The target was a phage tail protein: MIEINGTQHEQFVWVDEFNYQAIAEQSERALNGAPHIEKTAIHVGRPITLQSQLESATIYKALFAHATSTLTDFTITIRGTVYQVMWDHSQQPVTGTPIAMYSDAEPEHFQDVTLKLKTV

The starting nanobody, numbered sequentially along its chain, was: EVQLVESGGGLVQPGGSLTLSCAASGFTISHFLMAWYRQAPGKKRELVAGIYGNGFAFYDDSVKGRFTISRDNAKNSVYLQMNSLRAEDTAVYYCAREGSSPGYGGRSVWGQGTLVTVSS

The two are predicted to dock like this:
Amino acid sequence: MIEINGTQHEQFVWVDEFNYQAIAEQSERALNGAPHIEKTAIHVGRPITLQSQLESATIYKALFAHATSTLTDFTITIRGTVYQVMWDHSQQPVTGTPIAMYSDAEPEHFQDVTLKLKTV
Amino acid sequence: EVQLVESGGGLVQPGGSLTLSCAASGFTISHFLMAWYRQAPGKKRELVAGIYGNGFAFYDDSVKGRFTISRDNAKNSVYLQMNSLRAEDTAVYYCAREGSSPGYGGRSVWGQGTLVTVSS
């Protein structure tokens, strides 16, 4: 169970939870053209990608609106652990594929809904 | 027994205001996304506004700036303040609890509706 904005979301899964190394590498060129490489432990900015196979259009619109208007940090809860996060606007923070029953109707559901957040 | 009961509908002139109320019983609204929908004659039911458990609100573009959704968790109630009403706002307005369930988005709970008529 994942909690976002004081509301329970039962269908989101943290898909990159076990794909993260907390090490940063920087590469830059010195004036003589040689690469300069630095490595630093990272404790913030960890990506959190949440994915759901199917969400109602209302839930999708709610998440999309929150991502559009919220440029500061907020909290989410994943399996009882609270994370301080913000939406990752370097990507599309909320995406999904609309499912419409008719071409002239608004979709009632979205599939493959993906949320892109980062820790702060 | 879970129930949502809307009230506050009526006849109002264009440019006027109304406040709709939604009283919930049989559950506590505090952990749910609550929403207002409307259905005009011959049209599909459409989302008007929603509000997360923490108070974050979002709106359909057609009502943004004119309508305000709010919640009072102590009174177990949700409100819709409607200002600058137009003839196209004429509809039956429904309060809803947005549900979530595995694989299918979730089951919403609906009220019986309250009629708002905007006419000279």
């Amino acid at each position: 169970m994942i909690e976002i904005n004081g509301t329970q979301h039962e269908q989101f899964v943290w898909v990159d939870e076990f794909n993260y190394q907390a090490i940063a590498e920087q590469s830059e060129r010195a004036l003589n053209g040689a690469p300069h490489i630095e490595k630093t432990a990272i404790h913030v900015g960890r990506p959190i990608t949440l994915q759901s196979q199917l969400e109602s259009a209302t839930i999708y619109k709610a998440l999309f609106a929150h991502a559009t208007s919220t440029l500061t940090d907020f909290t989410i809860t994943i399996r009882g652990t609270v994370y301080q996060v913000m939406w990752d606007h370097s990507q599309q923070p909320v995406t999904g594929t609309p499912i419409a029953m008719y071409s002239d109707a608004e979709p009632e559901h979205f599939q493959d809904v993906t949320l892109k957040l980062k820790t702060v | 027994e879970v129930q949502l009961v809307e009230s506050g509908g009526g006849l109002v002139q264009p440019g006027g205001s109304l406040t709709l109320s939604c009283a919930a019983s049989g559950f506590t609204i505090s952990h749910f996304l609550m929403a207002w929908y409307r259905q005009a004659p011959g049209k599909k039911r459409e989302l008007v506004a929603g509000i997360y458990g923490n108070g974050f609100a979002f709106y359909d573009d057609s009502v943004k700036g004119r309508f305000t959704i709010s919640r009072d968790n102590a009174k177990n109630s949700v409100y819709l303040q409607m200002n600058s009403l137009r003839a196209e706002d004429t509809a039956v307005y429904y309060c809803a609890r947005e549900g979530s369930s595995p694989g299918y988005g979730g089951r919403s709970v609906w009220g019986q509706g309250t009629l708002v008529t905007v006419s000279s």

All structures and outcomes here were predicted by a model, not measured experimentally.

## Candidate 1: positions 33, 52 and 98

Changing binder leucine 33 to aspartate, tyrosine 52 to arginine and glutamate 98 to aspartate brought a steep decline in predicted affinity from the starting design, which remained the template for further replacements. The original residues, one in each CDR, had touched target Ile59 (Leu33), Asn5, Thr7 and Ala62 (Tyr52), and Thr58 (Glu98). The candidate could not be placed reliably, and no single replacement could be blamed.

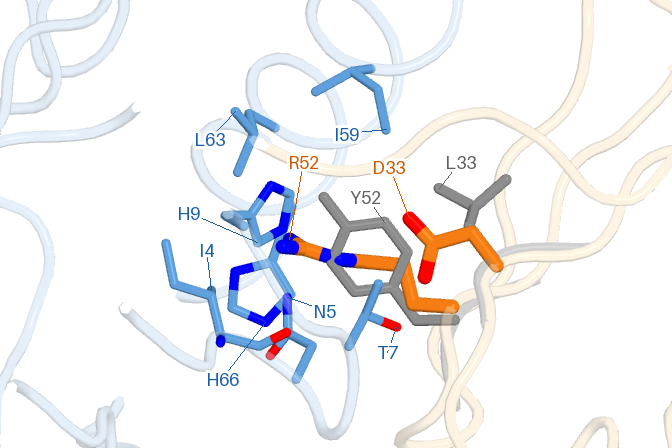
Tyrosine 52 to arginine and leucine 33 to aspartate, overlaid on the template's pose near target Asn5 and Ile59, with old side chains gray, new ones orange and target residues blue. In every panel, a dashed line is a polar contact in that particular model; the text goes by what most predictions agree on, which may be fewer bonds.

## Candidate 2: position 56

Changing phenylalanine 56 to histidine in CDR2 severely impaired predicted binding. The phenyl ring had rested against helical target residues Ala65 and His66. No dependable pose emerged, but a smaller, more polar ring plausibly suited that surface poorly.

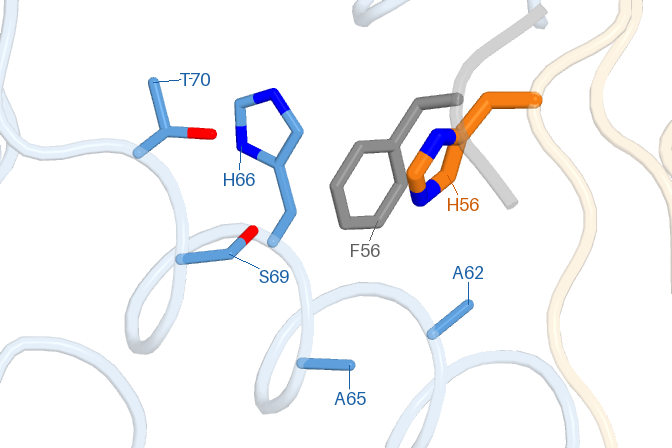
Phenylalanine 56 to histidine, beside target Ala65 and His66.

## Candidate 3: position 52

With tyrosine 52 changed to tryptophan in CDR2, predicted affinity was preserved. The indole kept tyrosine's contacts and also reached target His9 and Leu63. Extra packing here apparently bought little, and the template kept tyrosine.

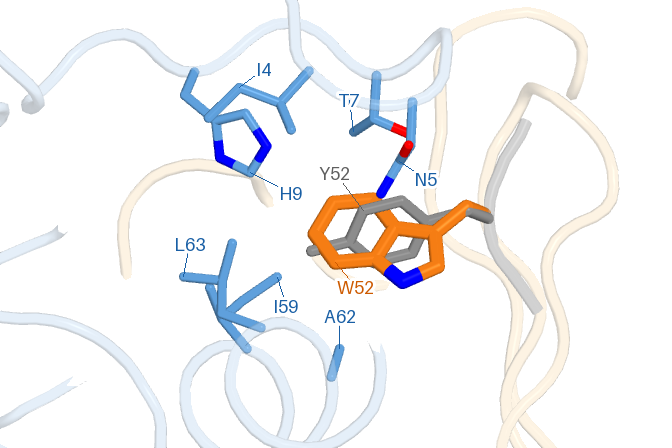
Tyrosine 52 to tryptophan, among target Asn5, His9 and Leu63.

## Candidate 4: position 58

Phenylalanine 58 to tyrosine, also in CDR2, put predicted affinity far below the template's. Phenylalanine had lain along target Lys61, Ala62 and Ala65. The added hydroxyl may have been hard to accommodate against that largely nonpolar patch, though the candidate's placement was too uncertain to tell.

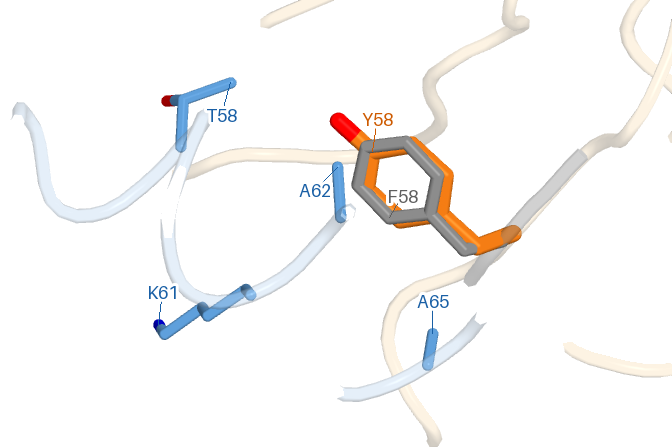
Phenylalanine 58 to tyrosine, beside target Lys61, Ala62 and Ala65.

## Candidate 5: position 105

Changing glycine 105 to serine in CDR3 enhanced predicted binding, and this candidate became the template. Glycine had no persistent contact, and serine only grazed target Glu10. Elsewhere, binder Phe56, Glu98 and Ser101 gained packing against target Ser69, Ile59 and Gln11, respectively. The benefit may have been indirect, since serine restricts a loop more than glycine does.

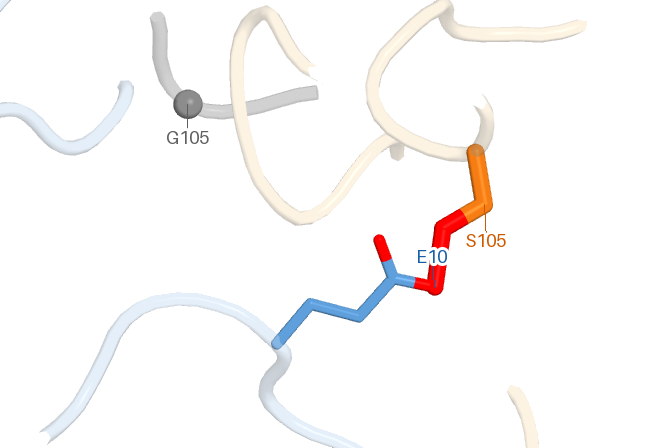
Glycine 105 to serine near target Glu10, with the old binder overlaid on the new pose.

## Candidate 6: position 31

With histidine 31 changed to serine in CDR1, modelled affinity held steady, so the template stood. Packing against target Gln8 disappeared, but the hydrogen bond between their backbones survived, suggesting that the main chain mattered more than the ring.

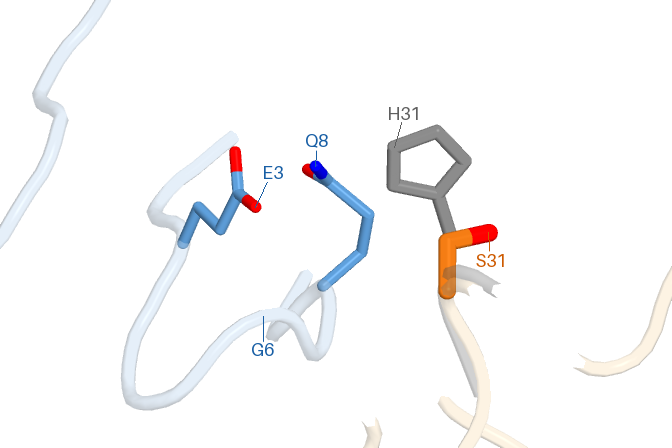
Histidine 31 to serine, near target Glu3 and Gln8.

## Candidate 7: positions 52, 54 and 56

Tyrosine 52 to tryptophan, asparagine 54 to leucine and phenylalanine 56 to valine, all in CDR2, together lowered predicted affinity. Tryptophan packed more widely, but leucine lost asparagine's side-chain hydrogen bond to target Asn5. Valine merely brushed target His66, where phenylalanine had covered Ala65, His66 and Ser69. Because tryptophan alone had been neutral earlier, the other replacements were the likelier causes.

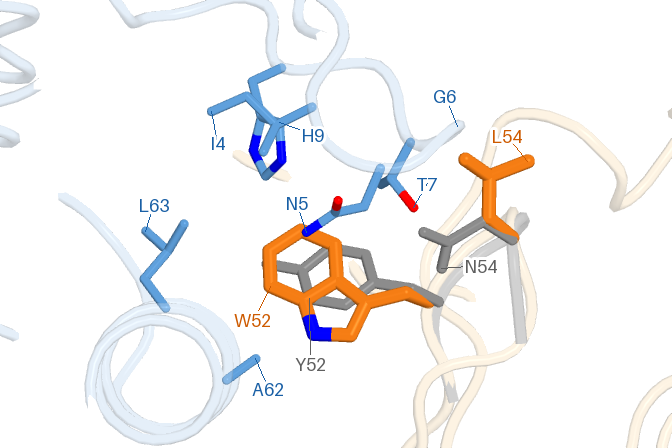
Tyrosine 52 to tryptophan and asparagine 54 to leucine, around target Asn5 and Thr7.

## Candidate 8: positions 103, 104 and 105

CDR3 received glycine 103 to serine, tyrosine 104 to proline and serine 105 to arginine. Predicted binding strengthened, and all three entered the template. This stretch had hardly met the target; now Ser103 hydrogen-bonded to target Glu10 and Arg105 to target Gln8. Proline, like tyrosine, made no lasting contact but may have stiffened the loop. The individual contributions could not be separated.

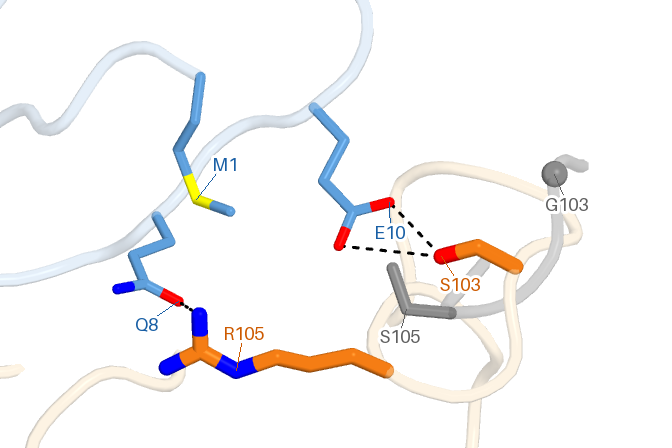
Serine 105 to arginine and glycine 103 to serine, near target Gln8 and Glu10.

## Candidate 9: positions 99, 100 and 103

With glycine 99 changed to arginine, serine 100 to threonine and serine 103 to threonine in CDR3, predicted affinity fell. Arginine only skimmed target Ile59, position 100 traded its backbone hydrogen bond to target Gln11 for one with Glu10, and position 103 lost its bond to Glu10. The bulkier residues perhaps disturbed the loop's fit.

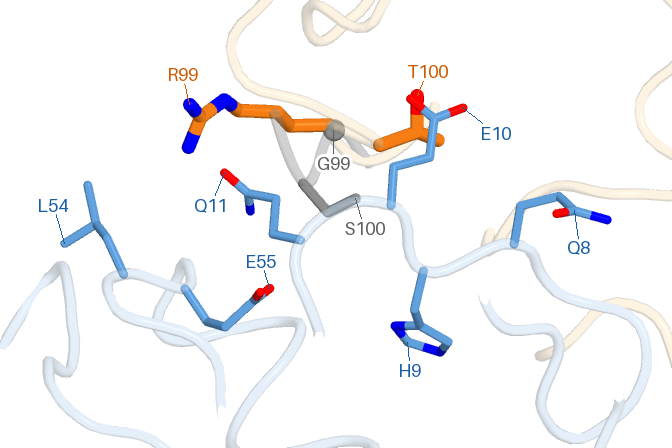
Serine 100 to threonine and glycine 99 to arginine, near target Glu10 and Gln11.

## Candidate 10: positions 54, 101 and 105

Changing binder asparagine 54 to leucine, serine 101 to threonine and arginine 105 to glutamine impaired modelled binding. Leucine again gave up the side-chain hydrogen bond to target Asn5. Threonine held target Glu10 but not Gln11, glutamine let go of target Gln8, and binder Ser103 lost its bond to Glu10. The cost may have been shared between CDR2 and CDR3.

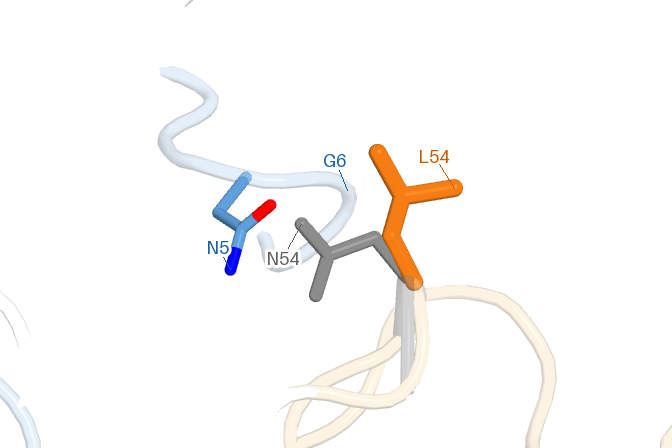
Asparagine 54 to leucine, beside target Asn5 and Gly6.

## Candidate 11: position 52

With binder tyrosine 52 changed to aspartate, predicted affinity climbed sharply, giving a new template. Tyrosine had packed against target Asn5, Thr7 and Ala62 and hydrogen-bonded to the Leu63 backbone; aspartate simply hydrogen-bonded to Asn5. Binder Gly53 lost its backbone bond to Asn5, but Phe32 gained packing against target Gln8, and Phe58 against target Lys61 and Ala65. A carboxylate is a good partner for an amide, and the shorter side chain may have let the surrounding interface settle.

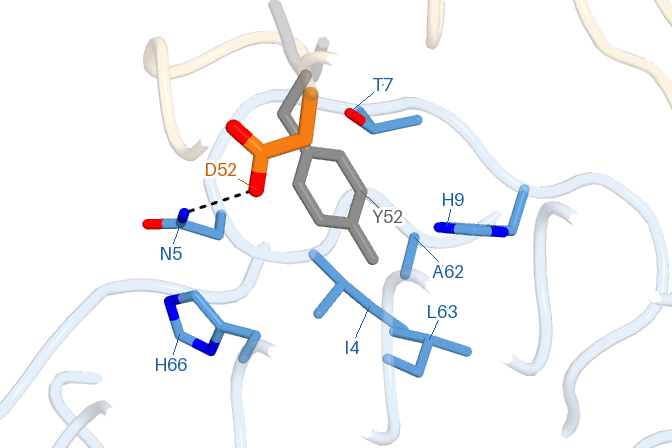
Tyrosine 52 to aspartate, among target Asn5, Thr7 and Ala62.

## Candidate 12: position 105

Arginine 105 to aspartate in CDR3 left predicted affinity near the template's and was not adopted. The hydrogen bond to target Gln8 gave way to glancing contact with Gln8 and Glu10. Tolerance of a charge reversal suggested that arginine was not essential here.

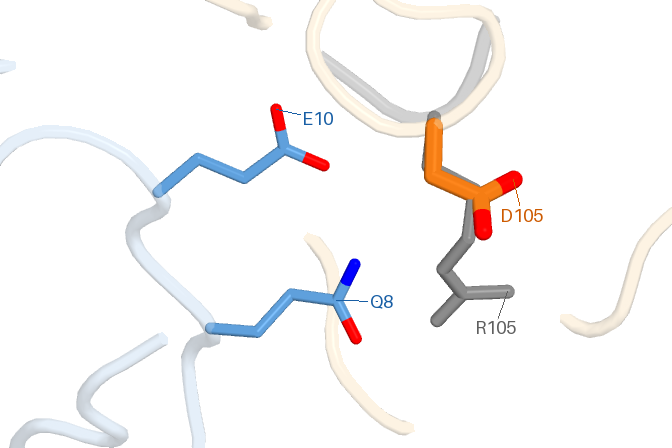
Arginine 105 to aspartate, near target Gln8 and Glu10.

## Candidate 13: position 31

Changing binder histidine 31 to threonine had no net effect on predicted binding, so histidine stayed. Threonine lost the hydrogen bond to target Glu3 but kept the backbone pairing with Gln8, adding packing and a side-chain bond there. The exchange appeared roughly even.

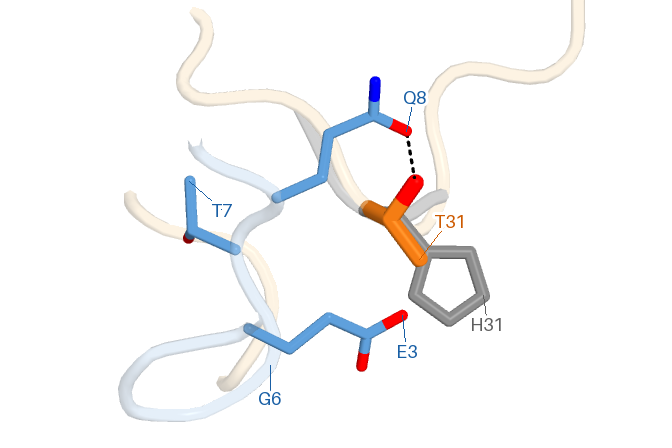
Histidine 31 to threonine, beside target Glu3 and Gln8.

## Candidate 14: positions 54, 98 and 99

With binder asparagine 54 changed to histidine, glutamate 98 to glutamine and glycine 99 to leucine, computed affinity dropped. The local contacts did not explain it: histidine and glutamine retained their predecessors' interactions, and leucine scarcely met the target. Losses elsewhere, including the hydrogen bond from binder Ser100 to target Glu55, may have contributed.

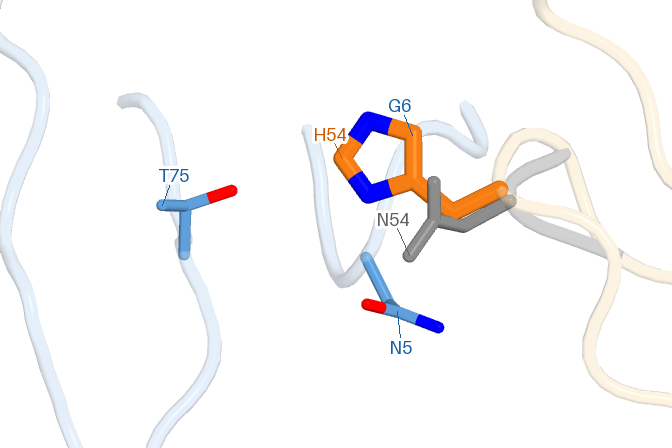
Asparagine 54 to histidine, beside target Asn5 and Gly6.

## Candidate 15: positions 52, 98 and 103

Changing binder aspartate 52 to alanine, glutamate 98 to leucine and serine 103 to glycine produced a large decline in predicted affinity. Their hydrogen bonds to target Asn5, Ser56 and Glu10, respectively, all vanished, and leucine kept packing against Thr58 but not Ile59. Stripping polar partners from several parts of the site at once probably explained the decline.

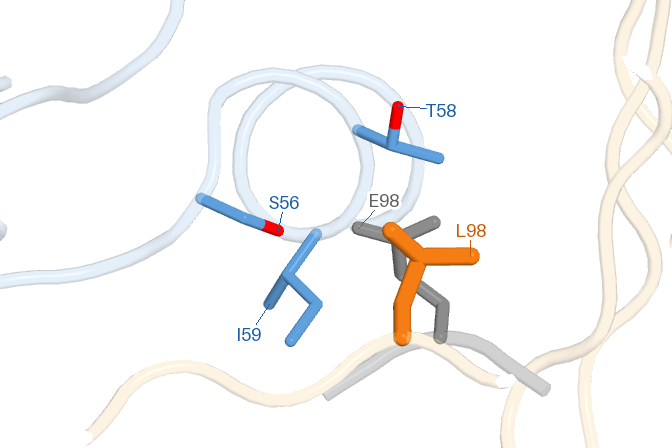
Glutamate 98 to leucine, near target Ser56, Thr58 and Ile59.

## Candidate 16: position 99

Changing glycine 99 to serine in CDR3 left modelled binding about the same, and glycine was retained. A faint contact with target Ser56 became a faint one with Ile59, so a small side chain seemed tolerated without being useful.

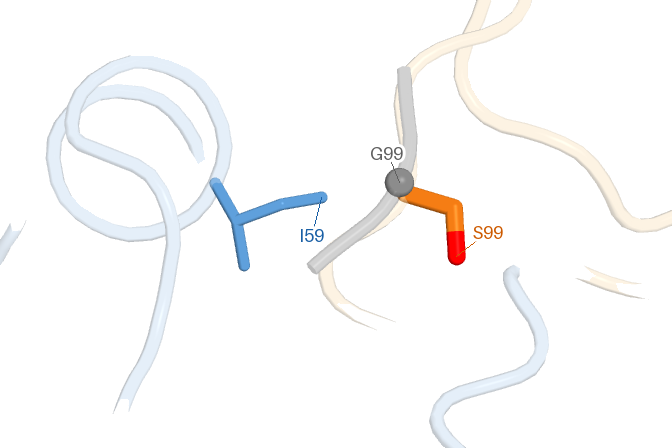
Glycine 99 to serine, near target Ile59.

## Candidate 17: positions 53, 98 and 105

With binder glycine 53 changed to leucine, glutamate 98 to isoleucine and arginine 105 to histidine, predicted affinity plunged. The original residues had hydrogen-bonded to target Thr7, Ser56 and Gln8, respectively, with glycine using its backbone. Leucine may have crowded CDR2, and isoleucine could not replace glutamate's bond, but without a trustworthy pose the cause remained uncertain.

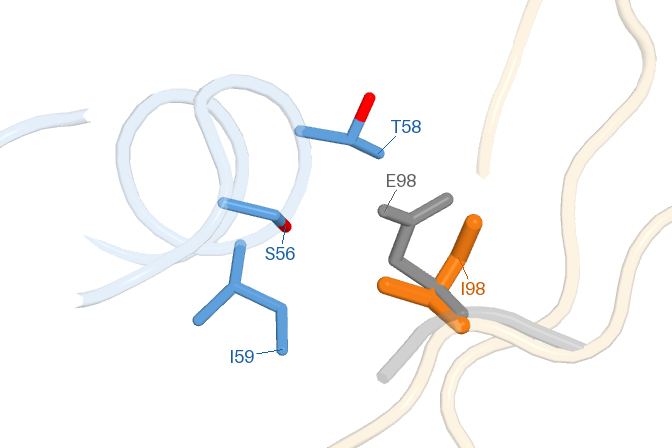
Glutamate 98 to isoleucine, overlaid on the template's pose near target Ser56, Thr58 and Ile59.

## Candidate 18: position 56

Phenylalanine 56 to threonine in CDR2 left predicted affinity far short of the template's. Contact with target Ala65, His66 and Ser69 disappeared, and binder Phe58 also lost its packing against target Lys61 and Ala65. Threonine was probably too short to cover the helix.

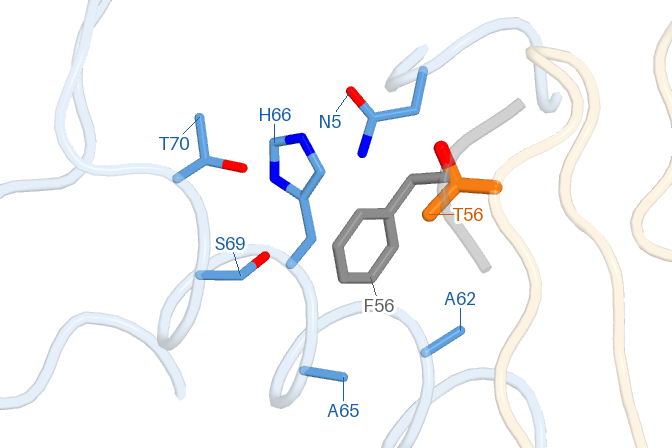
Phenylalanine 56 to threonine, beside target Ala65, His66 and Ser69.

## What the predictions favored

Candidate 11 was the best overall, with predicted binding far stronger than the start's. It carried tyrosine 52 to aspartate, glycine 103 to serine, tyrosine 104 to proline and glycine 105 to arginine: EVQLVESGGGLVQPGGSLTLSCAASGFTISHFLMAWYRQAPGKKRELVAGIDGNGFAFYDDSVKGRFTISRDNAKNSVYLQMNSLRAEDTAVYYCAREGSSPSPRGRSVWGQGTLVTVSS

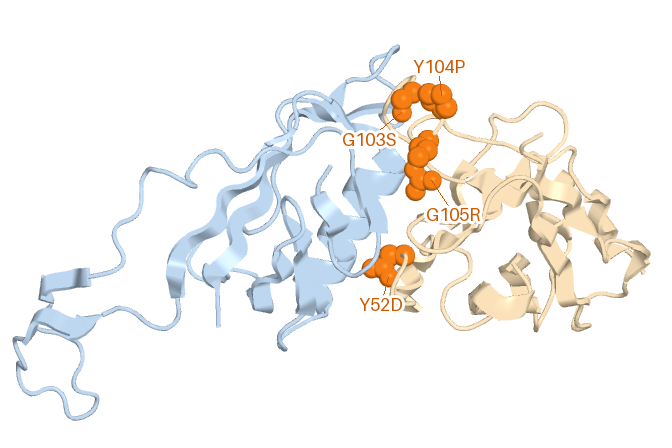
The final complex, with the target pale blue, the binder pale orange and side chains that differ from the start as orange spheres.

The predictions favored nonpolar rings against the target helix and polar partners along the neighboring strands and loops. Binder Phe56 and Phe58 covered the helix, while framework Tyr37 and Leu47, never varied, met target Thr58. Facing target Asn5, a short aspartate at binder position 52 did far better than tyrosine, and the adjacent Gly53 and Asn54 supplied backbone hydrogen bonds. In CDR3, the favored pattern was Glu98 reaching target Ser56, with serines at 100, 101 and 103 engaging target Glu10, Gln11 and Glu55, although these positions, like 53 and 54, were varied only in combinations.

Binder positions 31 and 105 were more forgiving, and 99 accepted glycine or serine. The predictions argued against a smaller or more polar residue at 56, a hydroxyl on the ring at 58, and combinations that put bulk at 53 or 99 or removed the hydrogen-bonding side chains at 52, 54 and 98.